A phenylalanine on a strand near the amino terminus marked the binding site on the target, a plasmid stabilization system protein from Candidatus Jettenia. Beside it lay a helical surface of mixed aliphatic and charged residues. The starting binder was a 63-residue minibinder.

Target sequence: MAWTIAFKKDVFKFLDKQDAKVQERIKESLRTLLACLNKGTMPQSEIDIKRLKGKRKGFMRMRIGKIRLLFKIETSLQKVTIYAINGFVAQSRINI

Starting binder sequence: MNQKLIEKAKKLLEKWKKGKLKKPKRKAFVGIVILLLVQNLTPEERKQAEEIEKELKKLRAED

A model of the two together, with the target as the first chain:
């Protein structure tokens, strides 16, 4: 099985501003997520993931230290889309 | 398609080397390389992606 990841535009802008250590942590977490999805599992014990409710119903949040990633899993397309990354310094951050 | 993403990254890398990649697109290119590196890559695709990352790091250090 070959799951894929996509980024929305704001994700690219966020990643550029981060140092290499933060970028590496994000890469490793996304690789772990993708590996679990390829096995047909969720990385519950390895990654802090929650389903969101209310206005964000259908989205999920991943926590990497102080960084939160807003994402959606589309099983029929075998695709994960990262919609936003909400750090502690973002001026236009998305409420999660 | 990993191959399409690899080709996109290679084109952006070459534009940067030639001085034809403007700053907003240089910043977006960093995210494209990260996006490529997190995909399910074959060993050959990973080798290509890692070479692109190595070149990006060199270019950013000069910038």
């Amino acid at each position: 099985m070959a799951w894929t990841i996509a980024f929305k535009k704001d994700v690219f802008k966020f990643l550029d501003k981060q140092d290499a250590k933060v970028q590496e942590r994000i890469k490793e977490s996304l690789r772990t997520l993708l590996a679990c999805l390829n096995k047909g599992t969720m990385p519950q014990s390895e990654i802090d993931i929650k389903r969101l409710k209310g206005k964000r119903k259908g989205f999920m949040r991943m926590r990497i230290g102080k960084i939160r990633l807003l994402f959606k899993i589309e099983t029929s397309l075998q695709k994960v889309t990262i919609y936003a990354i909400n750090g502690f310094v973002a001026q236009s951050r998305i409420n999660i | 398609m990993n191959q399409k993403l690899i080709e996109k990254a290679k084109k952006l890398l070459e534009k940067w080397k030639k001085g034809k990649l403007k700053k907003p697109k240089r910043k977006a290119f960093v995210g494209i390389v990260i996006l490529l590196l997190v995909q399910n890559l074959t060993p050959e695709e990973r080798k290509q992606a890692e070479e692109i990352e190595k070149e990006l790091k060199k270019l950013r250090a000069e910038d």

Nothing was measured in the laboratory; all structures and effects were computed predictions. In the starting model, the binder's second helix lay against the target's strand and helical surface, and the following loop hydrogen-bonded to the target backbone. Each mutant was made from, and compared with, the best design up to that point, termed the parent.

P24E replaced a second-helix proline that had no persistent contact with the target. With it in place, the binder was predicted to bind about as well as the parent. The glutamate found no partner either, which probably explained the indifference, and the proline was kept.

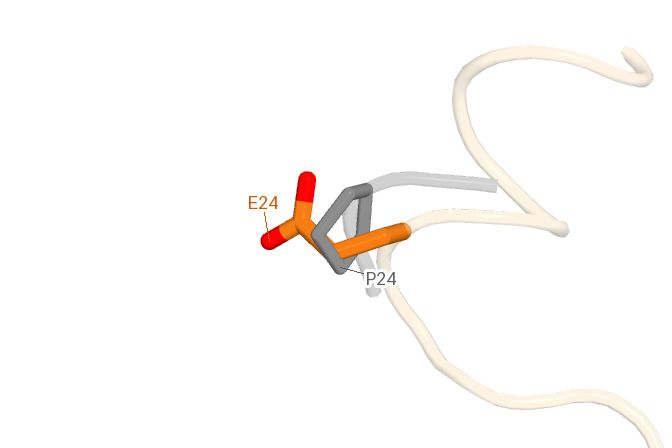
Binder replacement P24E, with the old side chain gray and the new one orange; target residues, blue in close-ups, are too distant to appear here. Dashes in these pictures mark polar contacts in a single prediction; only those that persist from model to model count as bonds in the text.

L35W enlarged a second-helix leucine that rested against target strand residues I5, A6 and F7. Were the binder to take on this replacement, the expected result would be a large loss of binding. The mutant could not be placed reliably on the target, suggesting that an indole ring was too bulky for the space beside the strand.

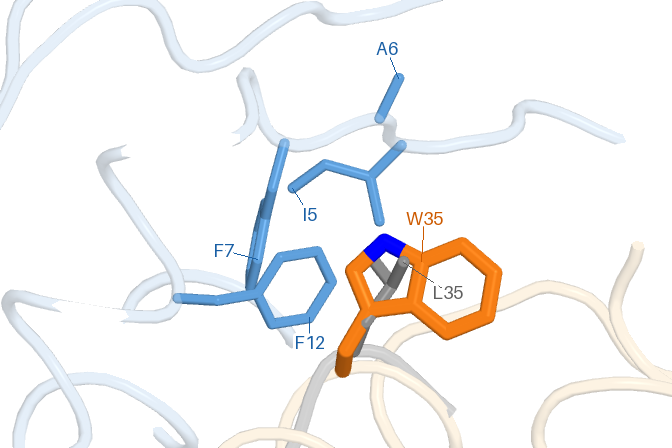
Binder replacement L35W, with target I5, A6, F7 and F12.

I34T altered the neighbouring isoleucine, which nestled among target F7, L15, Q23 and K27. Introducing it sharply decreased the predicted affinity. The threonine still reached target F7, L15 and K27, but not Q23. Threonine is branched like isoleucine but smaller and polar, so it probably underfilled this largely nonpolar patch while bringing a hydroxyl into it.

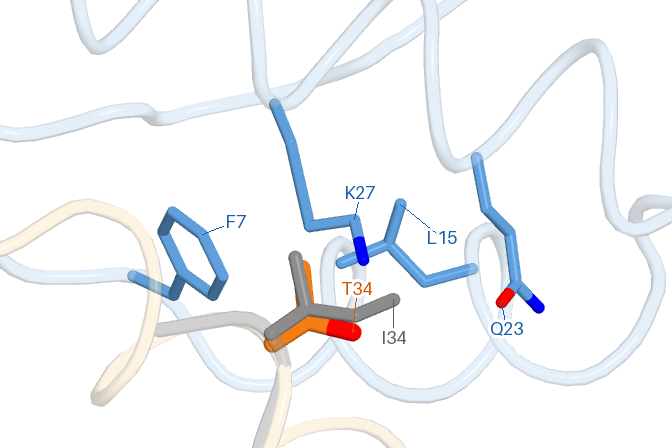
Binder replacement I34T, with target F7, L15, Q23 and K27.

N40G removed the side chain of a loop asparagine that hydrogen-bonded to the backbone of target W3 and to target N38, and lay against target L34. After this replacement, the computed affinity was lower. The glycine only grazed target W3 and L34, and binder I34 lost its contact with target F7. The missing hydrogen bonds, perhaps with added loop flexibility, were the likely cause.

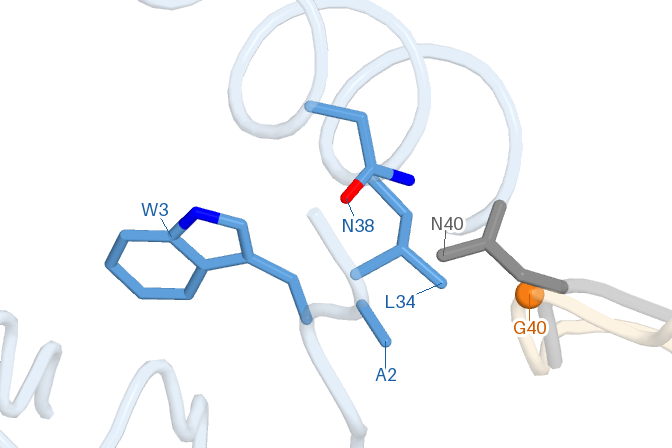
Binder replacement N40G, with target A2, W3, L34 and N38.

N40Y put an aromatic ring in place of the same hydrogen-bonding asparagine. With the tyrosine present, the binder was predicted to bind far worse. The new residue leaned on target N38 but formed neither hydrogen bond, the binder shifted on the target, and binder V38 parted from target R31. Together with the glycine mutant, this suggested that the position called for a compact polar group able to make both bonds.

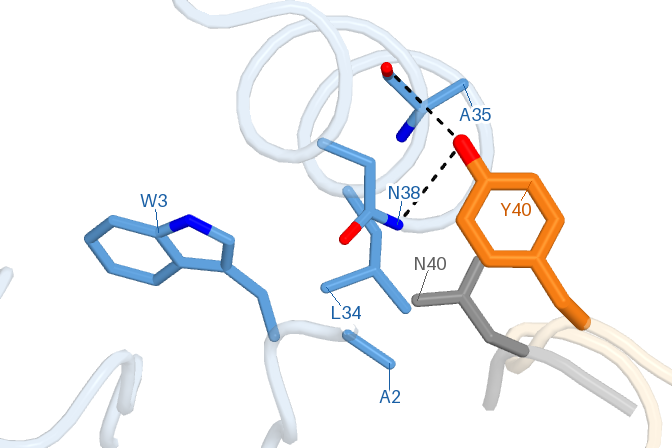
Binder replacement N40Y, with target A2, W3, L34, A35 and N38.

Q39N shortened the adjacent loop glutamine, which both packed against target I5 and hydrogen-bonded to its backbone. The modelled result was a large loss of binding. The asparagine preserved the hydrogen bond but not the packing, and binder I34 lost contact with target K27. An amide with one less methylene may have reached the strand only at some cost to the seating of the helix.

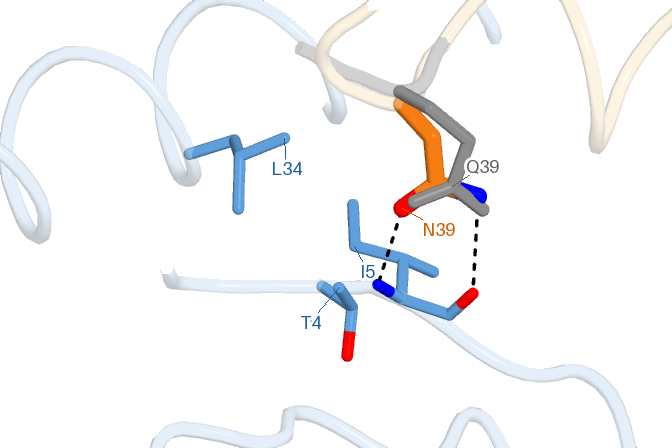
Binder replacement Q39N, with target T4, I5 and L34.

V38M lengthened a valine at the end of the second helix, enclosed by target I5, K27, L30 and R31. Introducing methionine greatly decreased the predicted affinity. No dependable bound arrangement emerged, so new contacts could not be assigned. The recess between strand and helix probably had room for a short branched side chain and little more.

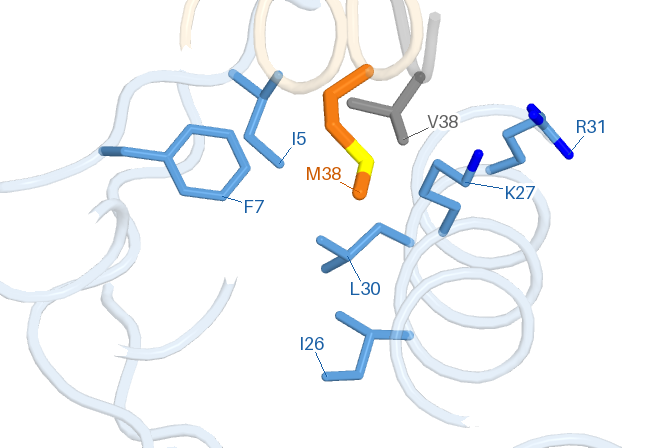
Binder replacement V38M, with target I5, F7, I26, K27, L30 and R31.

Q39L exchanged the glutamine that engaged target I5 for a purely aliphatic residue. After this replacement, the computed affinity was much lower, and the binder's position on the target became uncertain. A leucine side chain cannot hydrogen-bond to a strand. Read alongside Q39N, the result implied that both the amide and the reach of glutamine mattered.

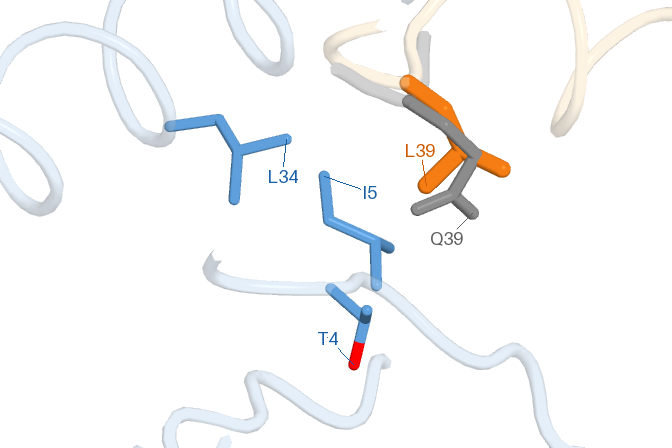
Binder replacement Q39L, overlaid on the parent's pose, with target T4, I5 and L34.

A28I+L35N+E53I changed three binder residues together. In the second helix, A28 brushed target F12 and L35 covered target I5, A6 and F7; in the third, E53 formed a salt bridge with target K27. With all three replacements in place, the binder was expected to bind far worse, and no convincing complex was obtained. A polar amide on the nonpolar strand surface, the missing salt bridge and crowding near target F12 were all possible causes, but they could not be separated.

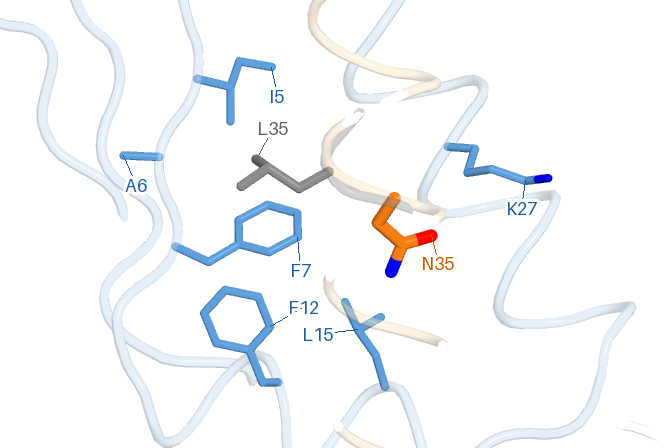
Binder replacement L35N, with the mutant overlaid on the parent's pose, and target I5, A6, F7, F12, L15 and K27.

I34M substituted an unbranched, flexible side chain for the isoleucine that contacted target F7, L15, Q23 and K27. Were the binder to adopt it, the predicted result would be a loss of binding. The methionine reached target I26 but gave up F7, and binder Q39 no longer packed against target I5. The penalty was smaller than with threonine, suggesting that nonpolar bulk met part of the requirement and the shape of isoleucine supplied the rest.

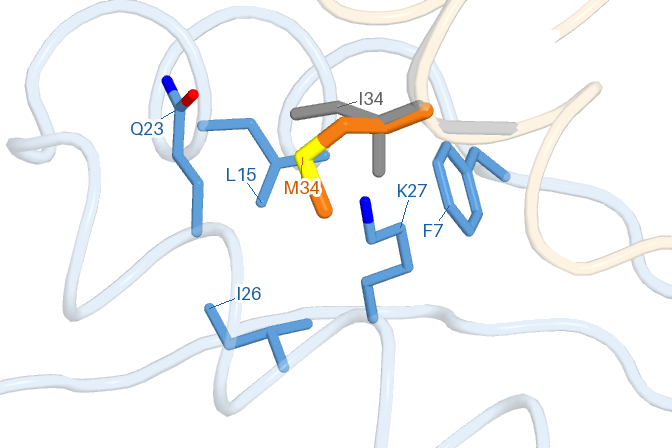
Binder replacement I34M, with target F7, L15, Q23, I26 and K27.

W16Y exchanged one aromatic residue for another in the binder's first helix, where the tryptophan made no lasting contact with the target. Introducing it increased the predicted affinity, and this mutant succeeded the starting design as the parent. The tyrosine did not engage the target either, so the contacts offered no explanation. An effect on the packing of the binder's own helices was one possibility.

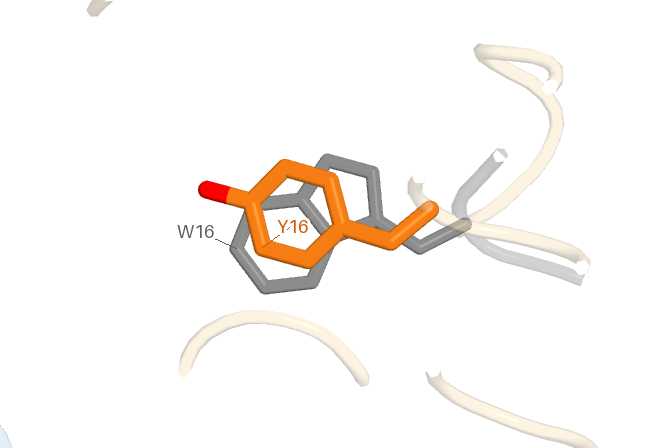
Binder replacement W16Y, with no target residue near enough to be drawn.

F29M replaced a phenylalanine that belonged to the binding helix but had no steady partner on the target. After this replacement, the computed affinity was higher, and F29M was carried forward with W16Y. The methionine also stayed out of the interface, but binder K27 gained a salt bridge with target D16, and binder V30 came to rest against target Q23. The more pliable side chain may have let this part of the helix settle closer to the target.

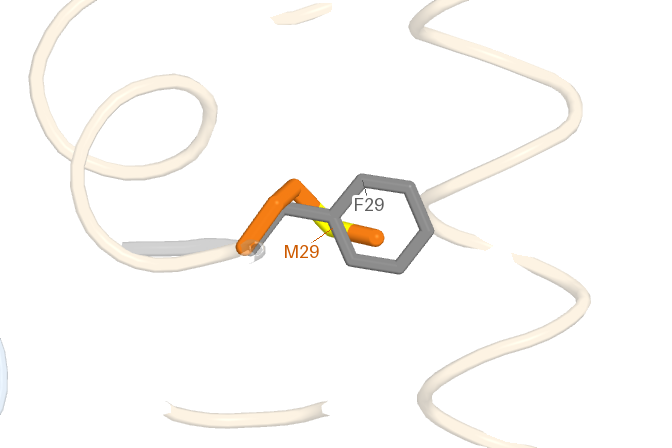
Binder replacement F29M, with no target residue within drawing distance.

K27P removed the second-helix lysine of the binder that now lay against target D16 and paired with its charge. With proline in place, the binder was predicted to bind worse than the parent. The proline scarcely reached target D16, and new contacts of binder I34, L35 and N40 with target K27, F12 and A2, respectively, did not compensate. Loss of the ion pair was a likely reason, although proline might also have strained the helix.

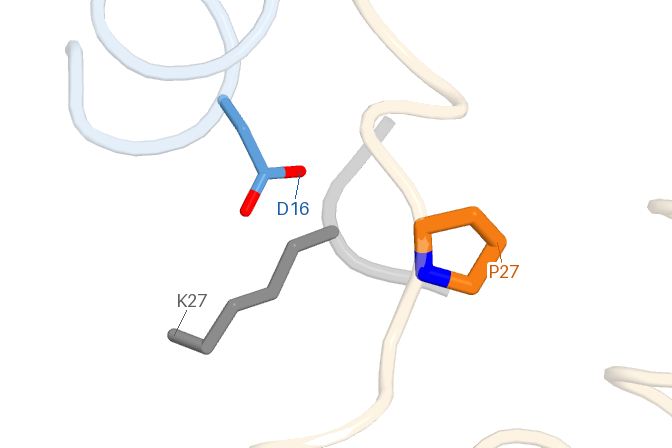
Binder replacement K27P, with target D16.

E62K reversed a charge near the end of the third helix, where the glutamate had no sustained contact with the target. The modelled result was essentially no change in binding, and the parent was retained. The lysine was equally unengaged, consistent with a position too remote for its charge to matter much.

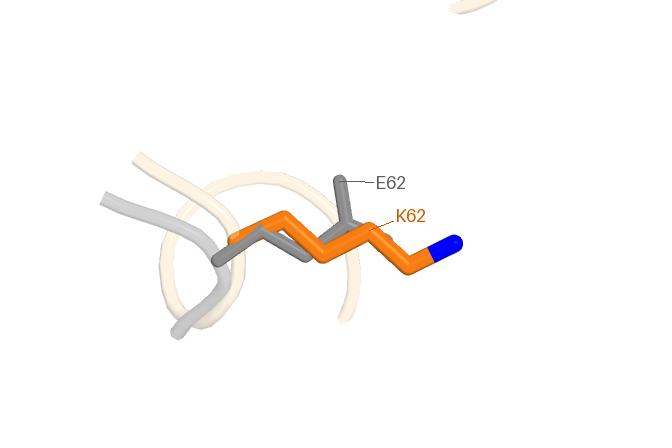
Binder replacement E62K, with no target residue close enough to appear.

L37A+E53M+R60H altered one second-helix and two third-helix residues. Binder L37 lay against target K27 and made a backbone hydrogen bond to target R31. Binder E53 paired with target K27 while sitting near the like-charged target E24, and binder R60 formed a salt bridge with target D16. Introducing the three replacements decreased the predicted affinity.

The alanine kept only the backbone bond, and neither M53 nor H60 held a target contact. Binder K27 also lost its salt bridge, while packing was redistributed around binder I32, I34, L35 and Q39. The loss of charge pairing plausibly outweighed any relief of repulsion from target E24, but no single replacement could be held responsible.

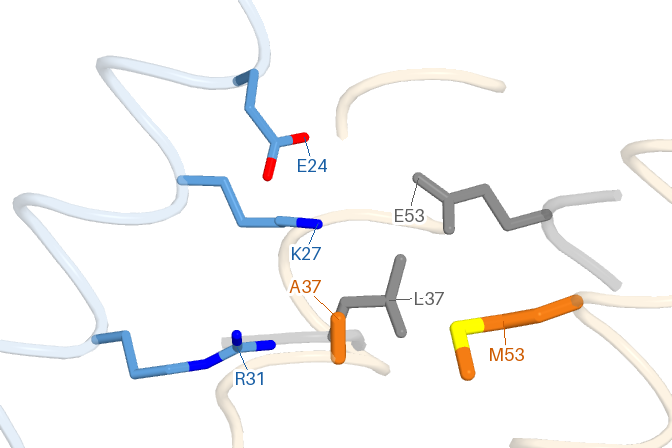
Binder replacements L37A and E53M, with target E24, K27 and R31.

P24E was tested again, now in the parent carrying W16Y+F29M, where the proline still lacked a stable target contact. After the replacement, the computed affinity was about the same, and it was not adopted. The glutamate again found no partner. The salt bridge between binder K27 and target D16 disappeared without evident cost, which suggested that its loss alone might not account for the K27P result.

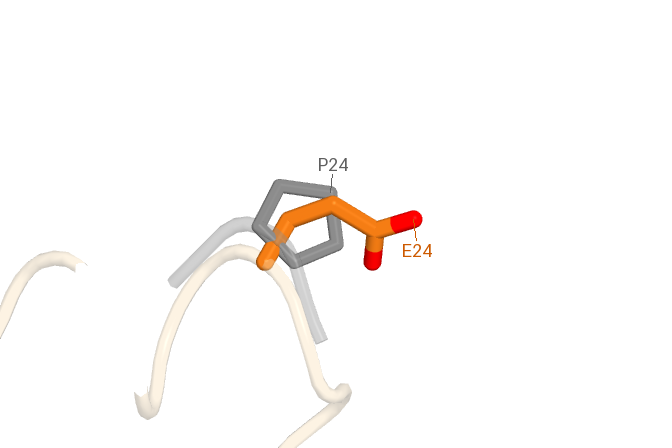
Binder replacement P24E, with no target residue near enough to be shown.

L12A+L36I+E62K changed one residue in each of the binder's three helices, none of them in steady contact with the target. With these replacements in place, the binder was predicted to bind better, and all three were kept. None of the new residues engaged the target, leaving the gain unexplained by contacts. Because E62K alone had been neutral in the same parent, an effect of L12A or L36I on the binder's fold seemed plausible, but neither was tested separately.

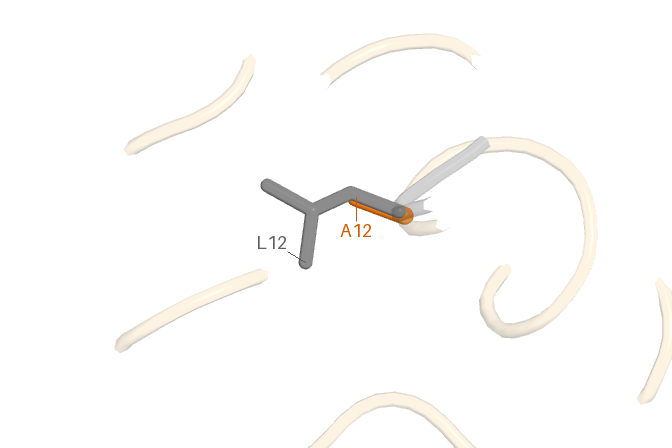
Binder replacement L12A, with no target residue close enough to be drawn.

The best design overall was L12A+W16Y+F29M+L36I+E62K. It was predicted to bind far better than the starting design, and its interface was modelled with confidence.

Final binder sequence: MNQKLIEKAKKALEKYKKGKLKKPKRKAMVGIVILILVQNLTPEERKQAEEIEKELKKLRAKD

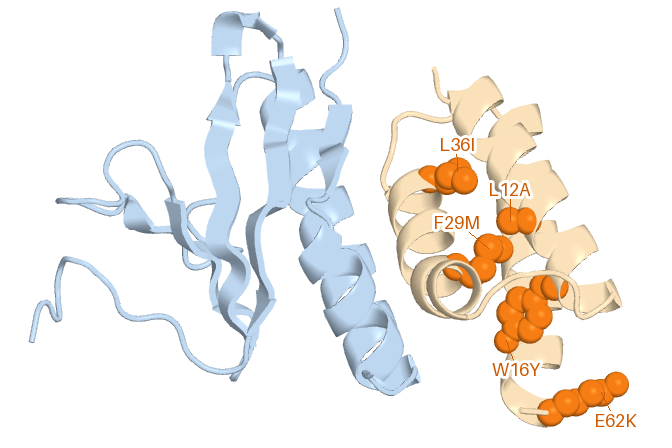
The whole final complex, with the target pale blue, the binder pale orange and the side chains that differ from the start as orange spheres.

Taken together, the predictions favored a binder that presented closely fitted aliphatic side chains to the surface around target F7. These were isoleucine at binder position 34, against target F7, L15, Q23 and K27; leucine at 35, along target I5, A6 and F7; and valine at 38, among target I5, K27, L30 and R31. The longer, bulkier or more polar residues tried at these positions were disfavored. In the following loop, the models preferred two amides of particular length: glutamine at 39, bonded to the backbone of target I5, and asparagine at 40, bonded to the backbone of target W3 and to target N38. Shortening the first or removing either amide lowered the predicted affinity.

Around this core, the predictions favored keeping binder L37 against target K27 and maintaining complementary charges, with binder K27 and R60 facing target D16 and binder E53 facing target K27. That evidence came largely from combined replacements and was less specific, although proline at binder position 27 was disfavored on its own. Every predicted gain came from replacing residues that had no steady contact with the target. The approach favored by the models was therefore to preserve the contacting side chains and vary the helical positions that supported them.